The target is the PpiC domain of SurA, a bacterial chaperone, here from Hahella chejuensis. The site spans several strands and neighbouring loops and helical turns, mixing hydrophobic, polar and charged groups. The binder is a nanobody.

Target sequence: AEEYHLAHILIALPENPSDAQRKEAESKVEKIRSQLDQGVDFKQLAITYSDASTATQGGDLGWRKPDQVPSLFADVAPKLAPGQTSEPIRNSSGVHFVAMLE

Starting nanobody: EVQLVESGGGLVQAGGSLRLSCAASGFTFSVYDMDWYRQAPGKQRVVVASIDGGGGTDYSNSVKGRFTISRDNAKNTVYLQMNSLKPEDTAVYYCAAENLGYSGKLSIYWGQGTQVTVSS

The predicted pose of the binder on its target:
């Protein structure tokens, strides 16, 4: 059966962030995008930047069957090639990145 | 222990409506993303509607404009209003909860499902 090996980064924002919180989050987003463009490992960026509980494990979500992929990523994840990272994805928890590791 | 209990399924004629409910317990409901999935016979289970903790919604193209997801955080309940039902909407509908945030487990929790059958 088809499975995806995914990793995740969260840059957390509260529902009503201050201007300072928004600027800090955007700065982190841009640093992540820049470092991804430079070839820095996604899992290292998760350790450095991610606010999610998985951060200390490099954001690793493990191997996921299609219905075990977080719903936020259900449309994006199947379209990622191995090694590819999504564009930033925003919701009420903040800004997310998802990567297909292999 | 996380529990999700769906109700409201049944048999309905094409063009009709149903409202599904999902009662949740065992977690901090307001910070979880809530989803409705469906699984037709012989098919993969797929998400059709989602609502995040802040009330933001998303829908699959097959149900946009016909289905509406909502949540009542005071009652720990998520709803799916299904209008203009078609035979292809026939499936077991599952409530799901997930927290892709910075607290709690990164898992998808599932209800037992409720059958929706739309006759032509």
């Amino acid at each position: 059966a088809e499975e995806y090996h995914l990793a995740h980064i969260l840059i957390a924002l509260p529902e009503n962030p201050s201007d300072a919180q928004r600027k800090e989050a955007e700065s982190k987003v841009e640093k992540i995008r820049s470092q991804l463009d430079q070839g820095v490992d996604f899992k290292q960026l998760a350790i450095t930047y991610s606010d999610a509980s998985t951060a200390t494990q490099g954001g690793d979500l493990g191997w996921r069957k299609p219905d075990q992929v977080p719903s936020l990523f259900a449309d994006v994840a199947p379209k990622l090639a191995p090694g590819q990272t999504s564009e930033p994805i925003r919701n009420s928890s903040g800004v997310h990145f998802v990567a297909m590791l292999e | 222990e996380v529990q999700l209990v769906e109700s409201g399924g049944g048999l309905v004629q094409a063009g009709g409506s149903l409202r599904l409910s999902c009662a949740a317990s065992g977690f901090t409901f307001s910070v979880y993303d809530m989803d409705w999935y469906r699984q037709a016979p012989g098919k993969q289970r797929v998400v059709v509607a989602s609502i995040d903790g802040g009330g933001g919604t998303d829908y699959s193209n097959s149900v946009k404009g016909r289905f509406t997801i909502s949540r009542d955080n005071a009652k720990n309940t998520v709803y799916l209003q299904m209008n203009s039902l078609k035979p292809e909407d026939t499936a077991v509908y599952y409530c799901a909860a997930e927290n892709l945030g910075y607290s709690g487990k990164l898992s998808i929790y599932w209800g037992q499902g409720t059958q929706v059958t739309v006759s032509s």

Residues are numbered sequentially along each chain, not by an antibody scheme. Every structure and outcome here is computed rather than measured, with each effect drawn from a comparison of predicted interfaces. Each variant is built on and judged against the incumbent, the best design so far, and replacements are always in the binder.

## Glu98 and Leu100

Should Glu98→Asn with Leu100→Ser, both in CDR3, count as a gain-of-binding variant?

Result: No, predicted binding falls sharply. Glu98 hydrogen-bonds to target Ser71, and Leu100 rests against target His8, Pro70, Leu72 and Phe73. The variant has no reliable pose. Small, polar serine seems ill-suited to that largely hydrophobic patch, but either replacement could be responsible.

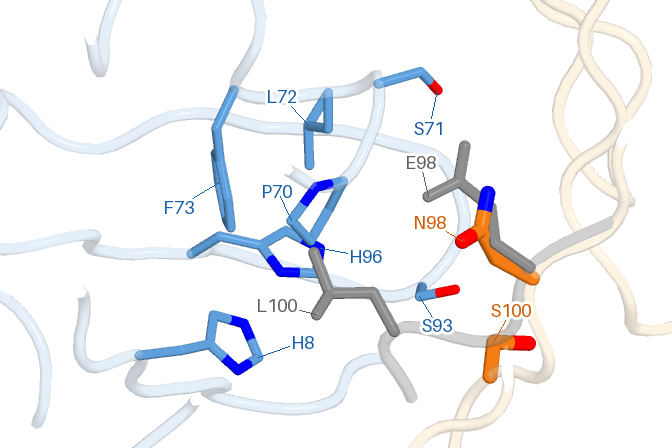
Glu98→Asn and Leu100→Ser overlaid on the earlier pose, with old side chains gray, new ones orange, and target residues including His8, Pro70 and Ser71 blue. These views use one predicted model apiece and draw its polar contacts as dashes; the text counts only contacts that most of the models share.

## Gly101

How does Gly101→Arg in CDR3 compare with the incumbent?

Result: It is predicted to bind far better and becomes the incumbent. Glycine only grazes the target, whereas arginine leans on target Leu10 and forms backbone hydrogen bonds with target Ser53. Binder Tyr102 gives up its own contact with that leucine, while the backbone of binder Lys105 bonds to target Arg64. The benefit may owe more to a better-seated loop than to charge.

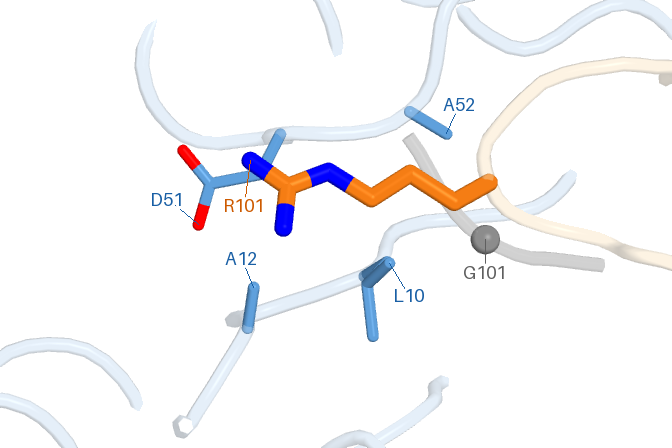
Gly101→Arg beside target Leu10, Ala12, Asp51 and Ala52.

## Tyr102

Suppose Tyr102→Pro enters CDR3. What happens to binding?

Result: It is expected to weaken greatly. Tyrosine only brushes target Ser53, while proline makes a backbone bond there and meets target Leu10. However, binder Arg101 leaves that leucine, and binder Ser50 and Gly54 lose hydrogen bonds. Proline's rigid ring may unsettle the wider fit.

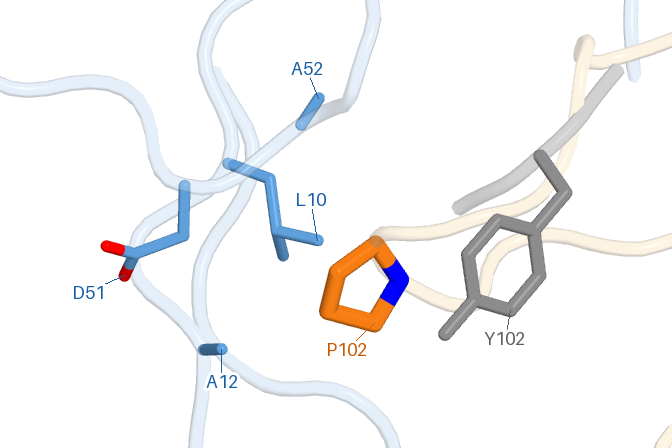
Tyr102→Pro near target Leu10 and Asp51, with the old binder overlaid on the new pose.

## Leu100 and Tyr102

Which way does affinity move with Leu100→Thr and Tyr102→Ser?

Result: Steeply downward in the prediction, with no dependable pose. Leu100 fills the patch around target Pro70 and Phe73, whereas Tyr102 hardly reaches the target. Losing leucine is thus the likelier cause, though the pair cannot be separated.

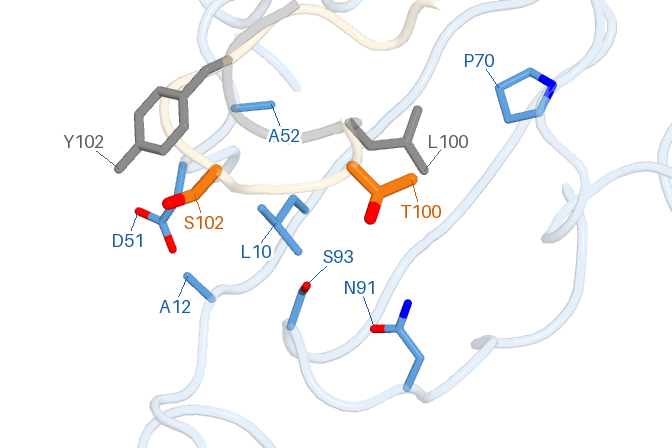
Leu100→Thr and Tyr102→Ser with target Leu10, Asp51, Pro70 and Asn91.

## Gly53 and Leu106

Does Gly53→Ser in CDR2 with Leu106→Gly in CDR3 gain binding?

Result: Yes, predicted binding improves, and both replacements carry forward. Position 53 trades a faint contact with target Ser92 for one with Ser93. Leu106 has no stable partner in the incumbent, and glycine merely skims target Arg64. Binder Gly54 and Leu100 even lose some contact, so the contacts do not explain the gain.

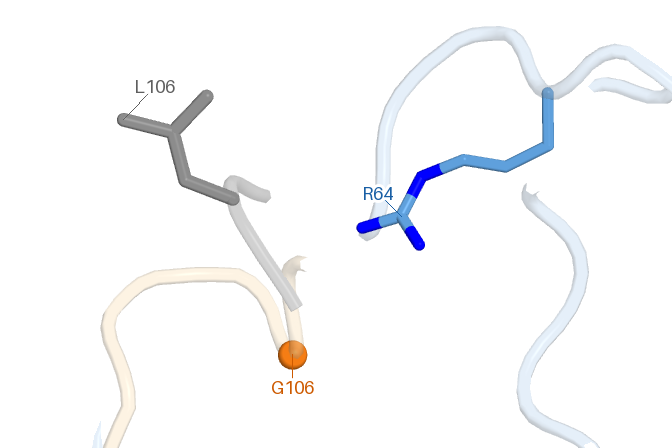
Leu106→Gly near target Arg64, with the old binder overlaid on the new pose.

## Binder Ser53

How does Ser53→Lys measure up against the incumbent?

Result: Its predicted affinity falls far short. Serine grazes target Ser93, and the longer lysine adds only glancing contacts with target Glu15 and Ser92, without a salt bridge. Binder Arg45 also stops packing against target Asp67. The extra bulk and charge apparently buy nothing.

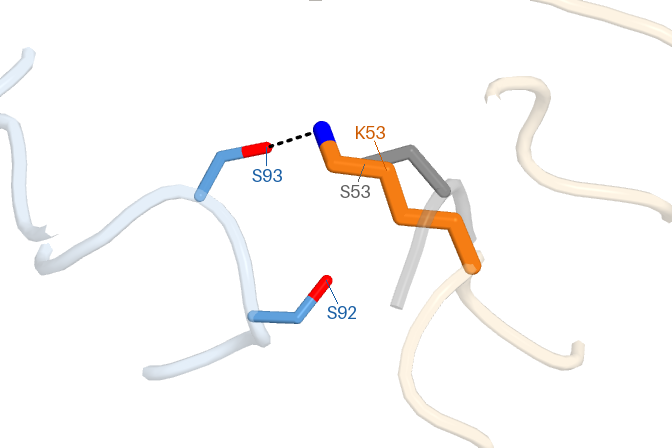
Binder Ser53→Lys beside target Ser92 and Ser93.

## Binder Ser53 and Glu98

What if Ser53→Lys arrives together with Glu98→Tyr?

Result: Binding is predicted to weaken. Lysine now settles against target Ser93. Tyrosine, like glutamate, hydrogen-bonds to target Ser71, but its bond to the target backbone goes to Leu72 instead of Ser71. The loss is milder than with lysine alone, suggesting that tyrosine partly compensates in this setting.

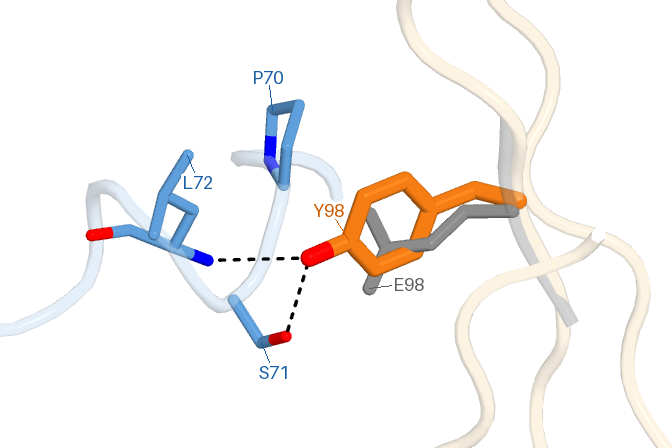
Glu98→Tyr with target Pro70, Ser71 and Leu72.

## Leu100

In which direction does Leu100→Phe take affinity?

Result: Far downward, as modelled. The ring keeps leucine's contacts with target His8, Pro70 and Phe73 and adds Leu72 and His96. Yet binder Arg101 loses its backbone bonds to target Ser53, although new bonds form further along CDR3. The bulkier side chain may gain packing at the cost of displacing its neighbour.

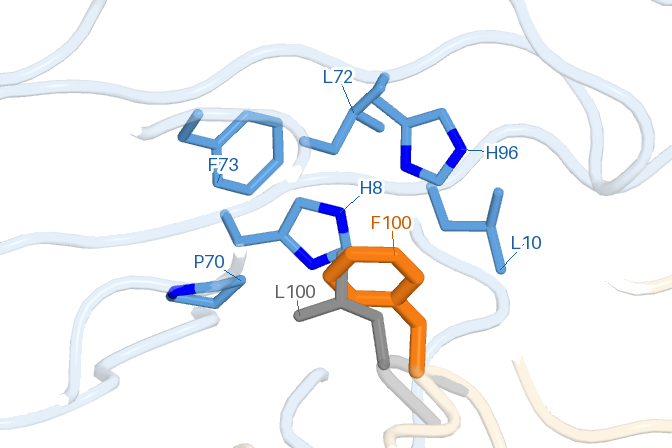
Leu100→Phe among target His8, Pro70, Leu72, Phe73 and His96.

## Ile108

Is Ile108→Leu in CDR3 a gain-of-binding variant?

Result: No, it is predicted to lose binding. Isoleucine sits against target Gln68, while leucine only brushes it and Asp67. Among other shifts, binder Lys105 loses its bond to target Arg64. The two side chains are the same size, so the position of the branch probably matters.

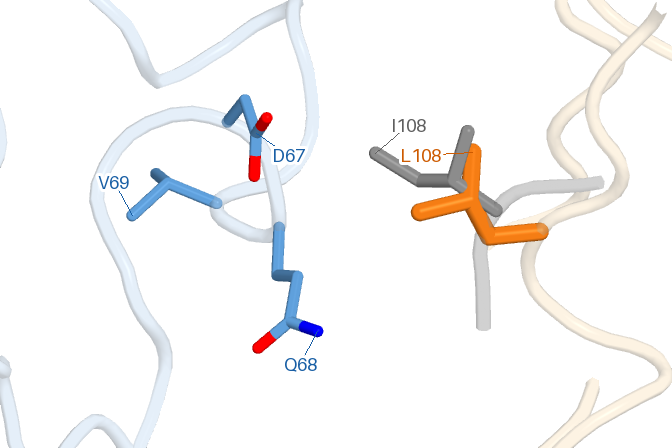
Ile108→Leu beside target Asp67, Gln68 and Val69.

## Gly54

Where does Gly54→Ser in CDR2 stand relative to the incumbent?

Result: Far behind in predicted affinity. Glycine lightly touches target Glu15 and Ser92. Serine presses against that glutamate, but binder Asp52 loses its packing on target Ser92. Even a small side chain may crowd this turn.

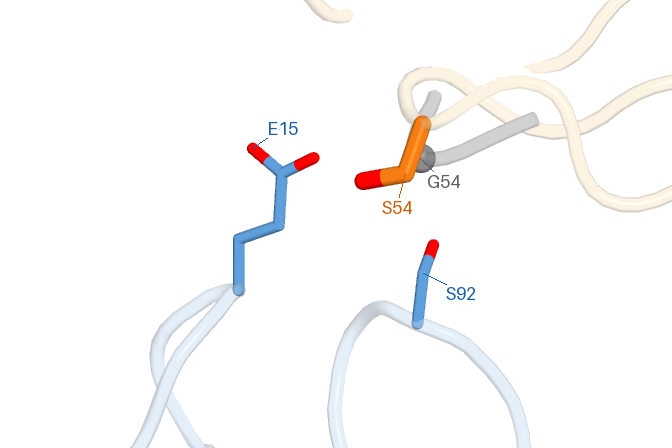
Gly54→Ser with target Glu15 and Ser92.

## Gly106

Suppose the binder takes Gly106→Met. How does binding respond?

Result: Little change is predicted, so glycine stays. Where glycine skims target Arg64, methionine makes a backbone bond to it and lies against target His8 and Leu61. Binder Leu100 also packs more widely. These added contacts bring no evident benefit.

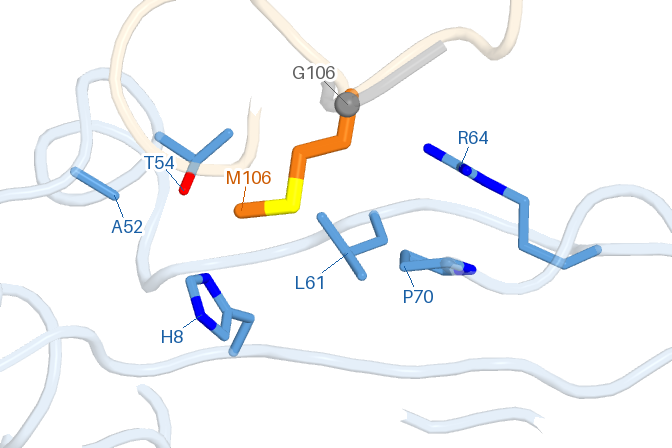
Gly106→Met near target His8, Leu61 and Arg64.

## Ser103

Which way does affinity go with Ser103→Pro in CDR3?

Result: Upward in the prediction, making this the incumbent. Serine has no lasting contact, whereas proline nestles against target Ala52, Thr54 and Leu61. Its backbone bonds to target Arg64 as binder Lys105 lets go, and binder Leu100 and Tyr102 gain packing. The ring plausibly supplies both a compact nonpolar surface and a helpful bend.

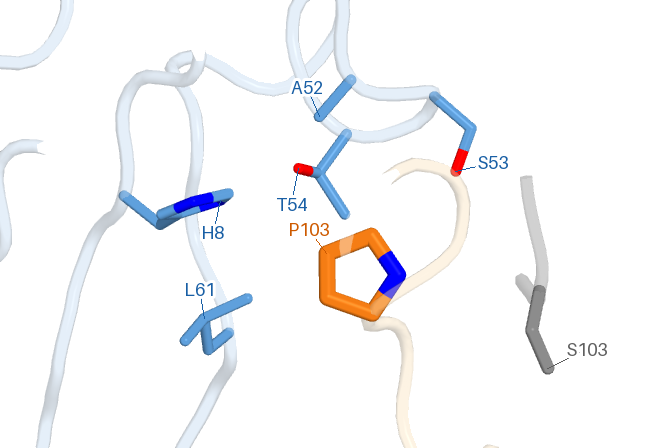
Ser103→Pro near target Ala52, Thr54 and Leu61, with the old binder overlaid on the new pose.

## Leu100 and Ile108

Do Leu100→Val and Ile108→Val together amount to a gain in binding?

Result: No, the predicted loss is large, and no trustworthy pose emerges. Leu100 reaches from target His8 to His96, and Ile108 meets target Gln68. Valine is hydrophobic but shorter, so it may lack reach at either position or both.

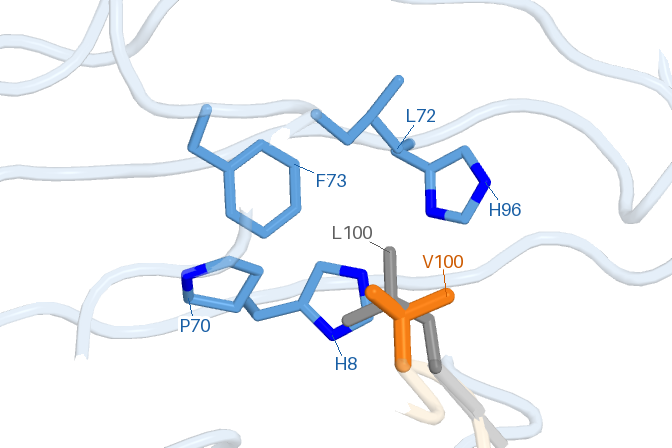
Leu100→Val among target His8, Pro70, Phe73 and His96.

## Ser50 and Tyr102

How does Ser50→Thr in CDR2 with Tyr102→Arg compare with the incumbent?

Result: It matches closely in predicted affinity, and neither replacement is kept. Ser50's hydrogen bond to target Ser71 and Tyr102's packing on target Ser53 both fade to light touches, suggesting that neither is essential.

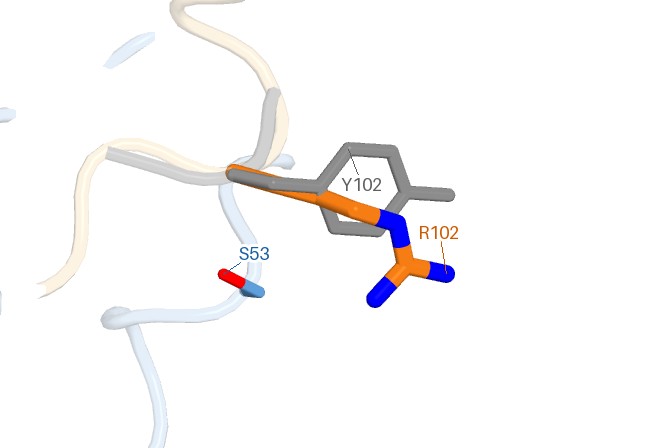
Tyr102→Arg beside target Ser53.

## Arg101 and Tyr102

What happens to binding if Arg101→Pro and Tyr102→Leu are introduced?

Result: It is expected to drop severely, and the pose becomes uncertain. Arg101 hydrogen-bonds to target Asp51 and Ser53, and Tyr102 rests on the latter. Proline lacks both arginine's reach and a backbone NH, a plausible cause, although leucine may contribute.

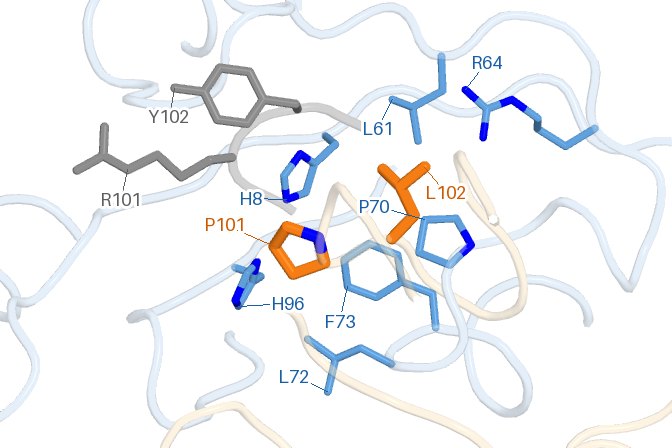
Arg101→Pro and Tyr102→Leu overlaid on the earlier pose, with target His8, Leu61, Arg64 and Pro70.

## Pro103

Where does Pro103→Lys send affinity?

Result: Sharply downward in the prediction. Proline's packing and its bond to target Arg64 vanish, leaving lysine just grazing target Ser53. The pose shifts, and binder Leu100, Tyr102 and Gly104 lose contacts too. A flexible, charged chain seems a poor substitute for the ring.

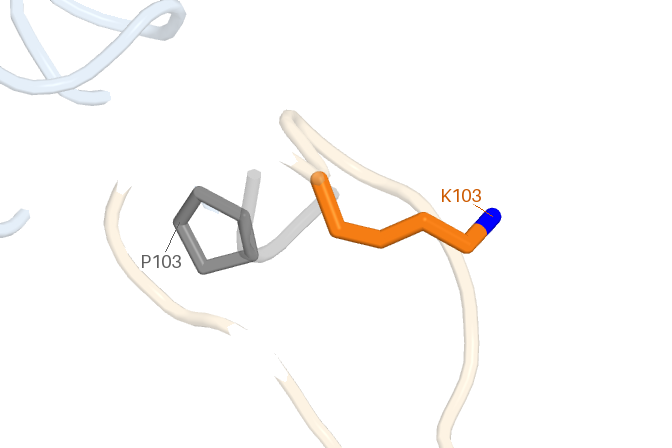
Pro103→Lys with the old binder overlaid on the new pose and no target residue near enough to draw.

## Arg101 and Pro103

Should Arg101→Phe with Pro103→Ile be considered a gain in binding?

Result: No, modelled binding is much weaker. Phenylalanine keeps the backbone bonds to target Ser53 and packs against target Leu10 and Asp51, but drops arginine's hydrogen bond to the latter. Of proline's partners, isoleucine retains only target Leu61. Contacts also rearrange elsewhere, and neither replacement can be blamed alone.

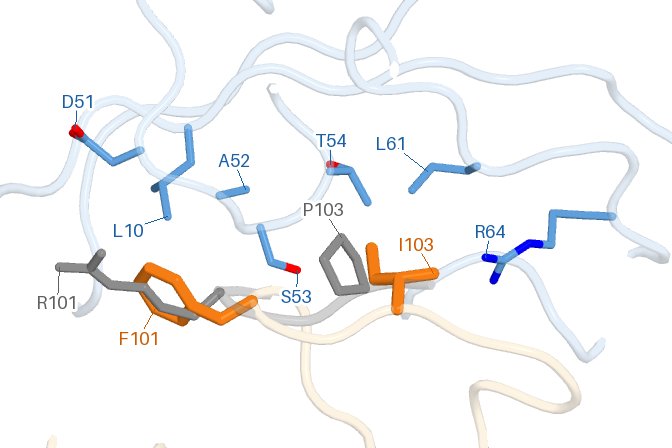
Arg101→Phe and Pro103→Ile with target Leu10, Asp51, Ser53 and Leu61.

## Gly54 again

How does Gly54→Gln fare against the incumbent?

Result: Its predicted binding is far poorer. Glycine scarcely meets target Ser92, while glutamine packs against it and target Glu15 and bonds to the serine's backbone. Those contacts do not explain the loss. Since serine also fares badly here, the turn may need glycine's small size or backbone freedom.

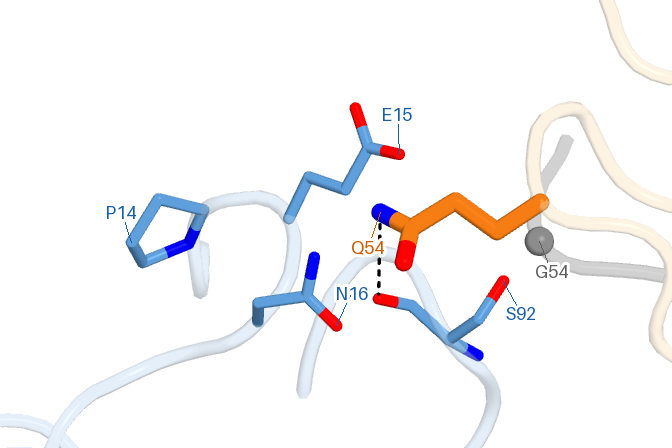
Gly54→Gln near target Pro14, Glu15, Asn16 and Ser92.

## What this target wants

The best design carries Gly53→Ser, Gly101→Arg, Ser103→Pro and Leu106→Gly. It is predicted to bind far better than the start, with a confidently modelled interface.

Final sequence: EVQLVESGGGLVQAGGSLRLSCAASGFTFSVYDMDWYRQAPGKQRVVVASIDSGGGTDYSNSVKGRFTISRDNAKNTVYLQMNSLKPEDTAVYYCAAENLRYPGKGSIYWGQGTQVTVSS

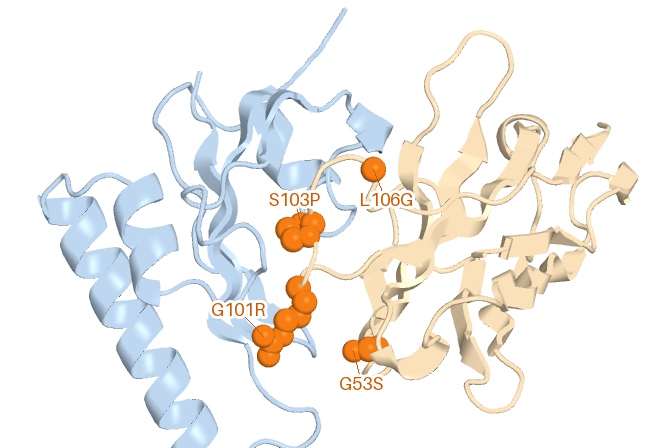
The final complex, with the target pale blue, the binder pale orange and side chains that differ from the start as orange spheres.

The predictions favor a closely fitted CDR3. That means leucine at 100 on the target's Pro70 and Phe73 patch, arginine at 101 bonding to target Asp51 and Ser53, proline at 103 against target Ala52, Thr54 and Leu61, and isoleucine at 108 on target Gln68. Polar contacts surround this core, though their individual worth is mostly untested: binder Asp35 and Glu98 bond to target Ser71, binder Asp52 to target Ser92, and framework Arg45 forms a salt bridge with target Asp67.

In the binder, the predictions favor keeping Gly54 and avoiding lysine at 53 or 103, proline at 102 and phenylalanine at 100. Smaller residues at 100 also look unfavorable, though they appear only in paired replacements. Position 106 accepts glycine or methionine about equally. Across these variants, a side chain that suits the loop's shape appears to matter more than one that simply adds contacts.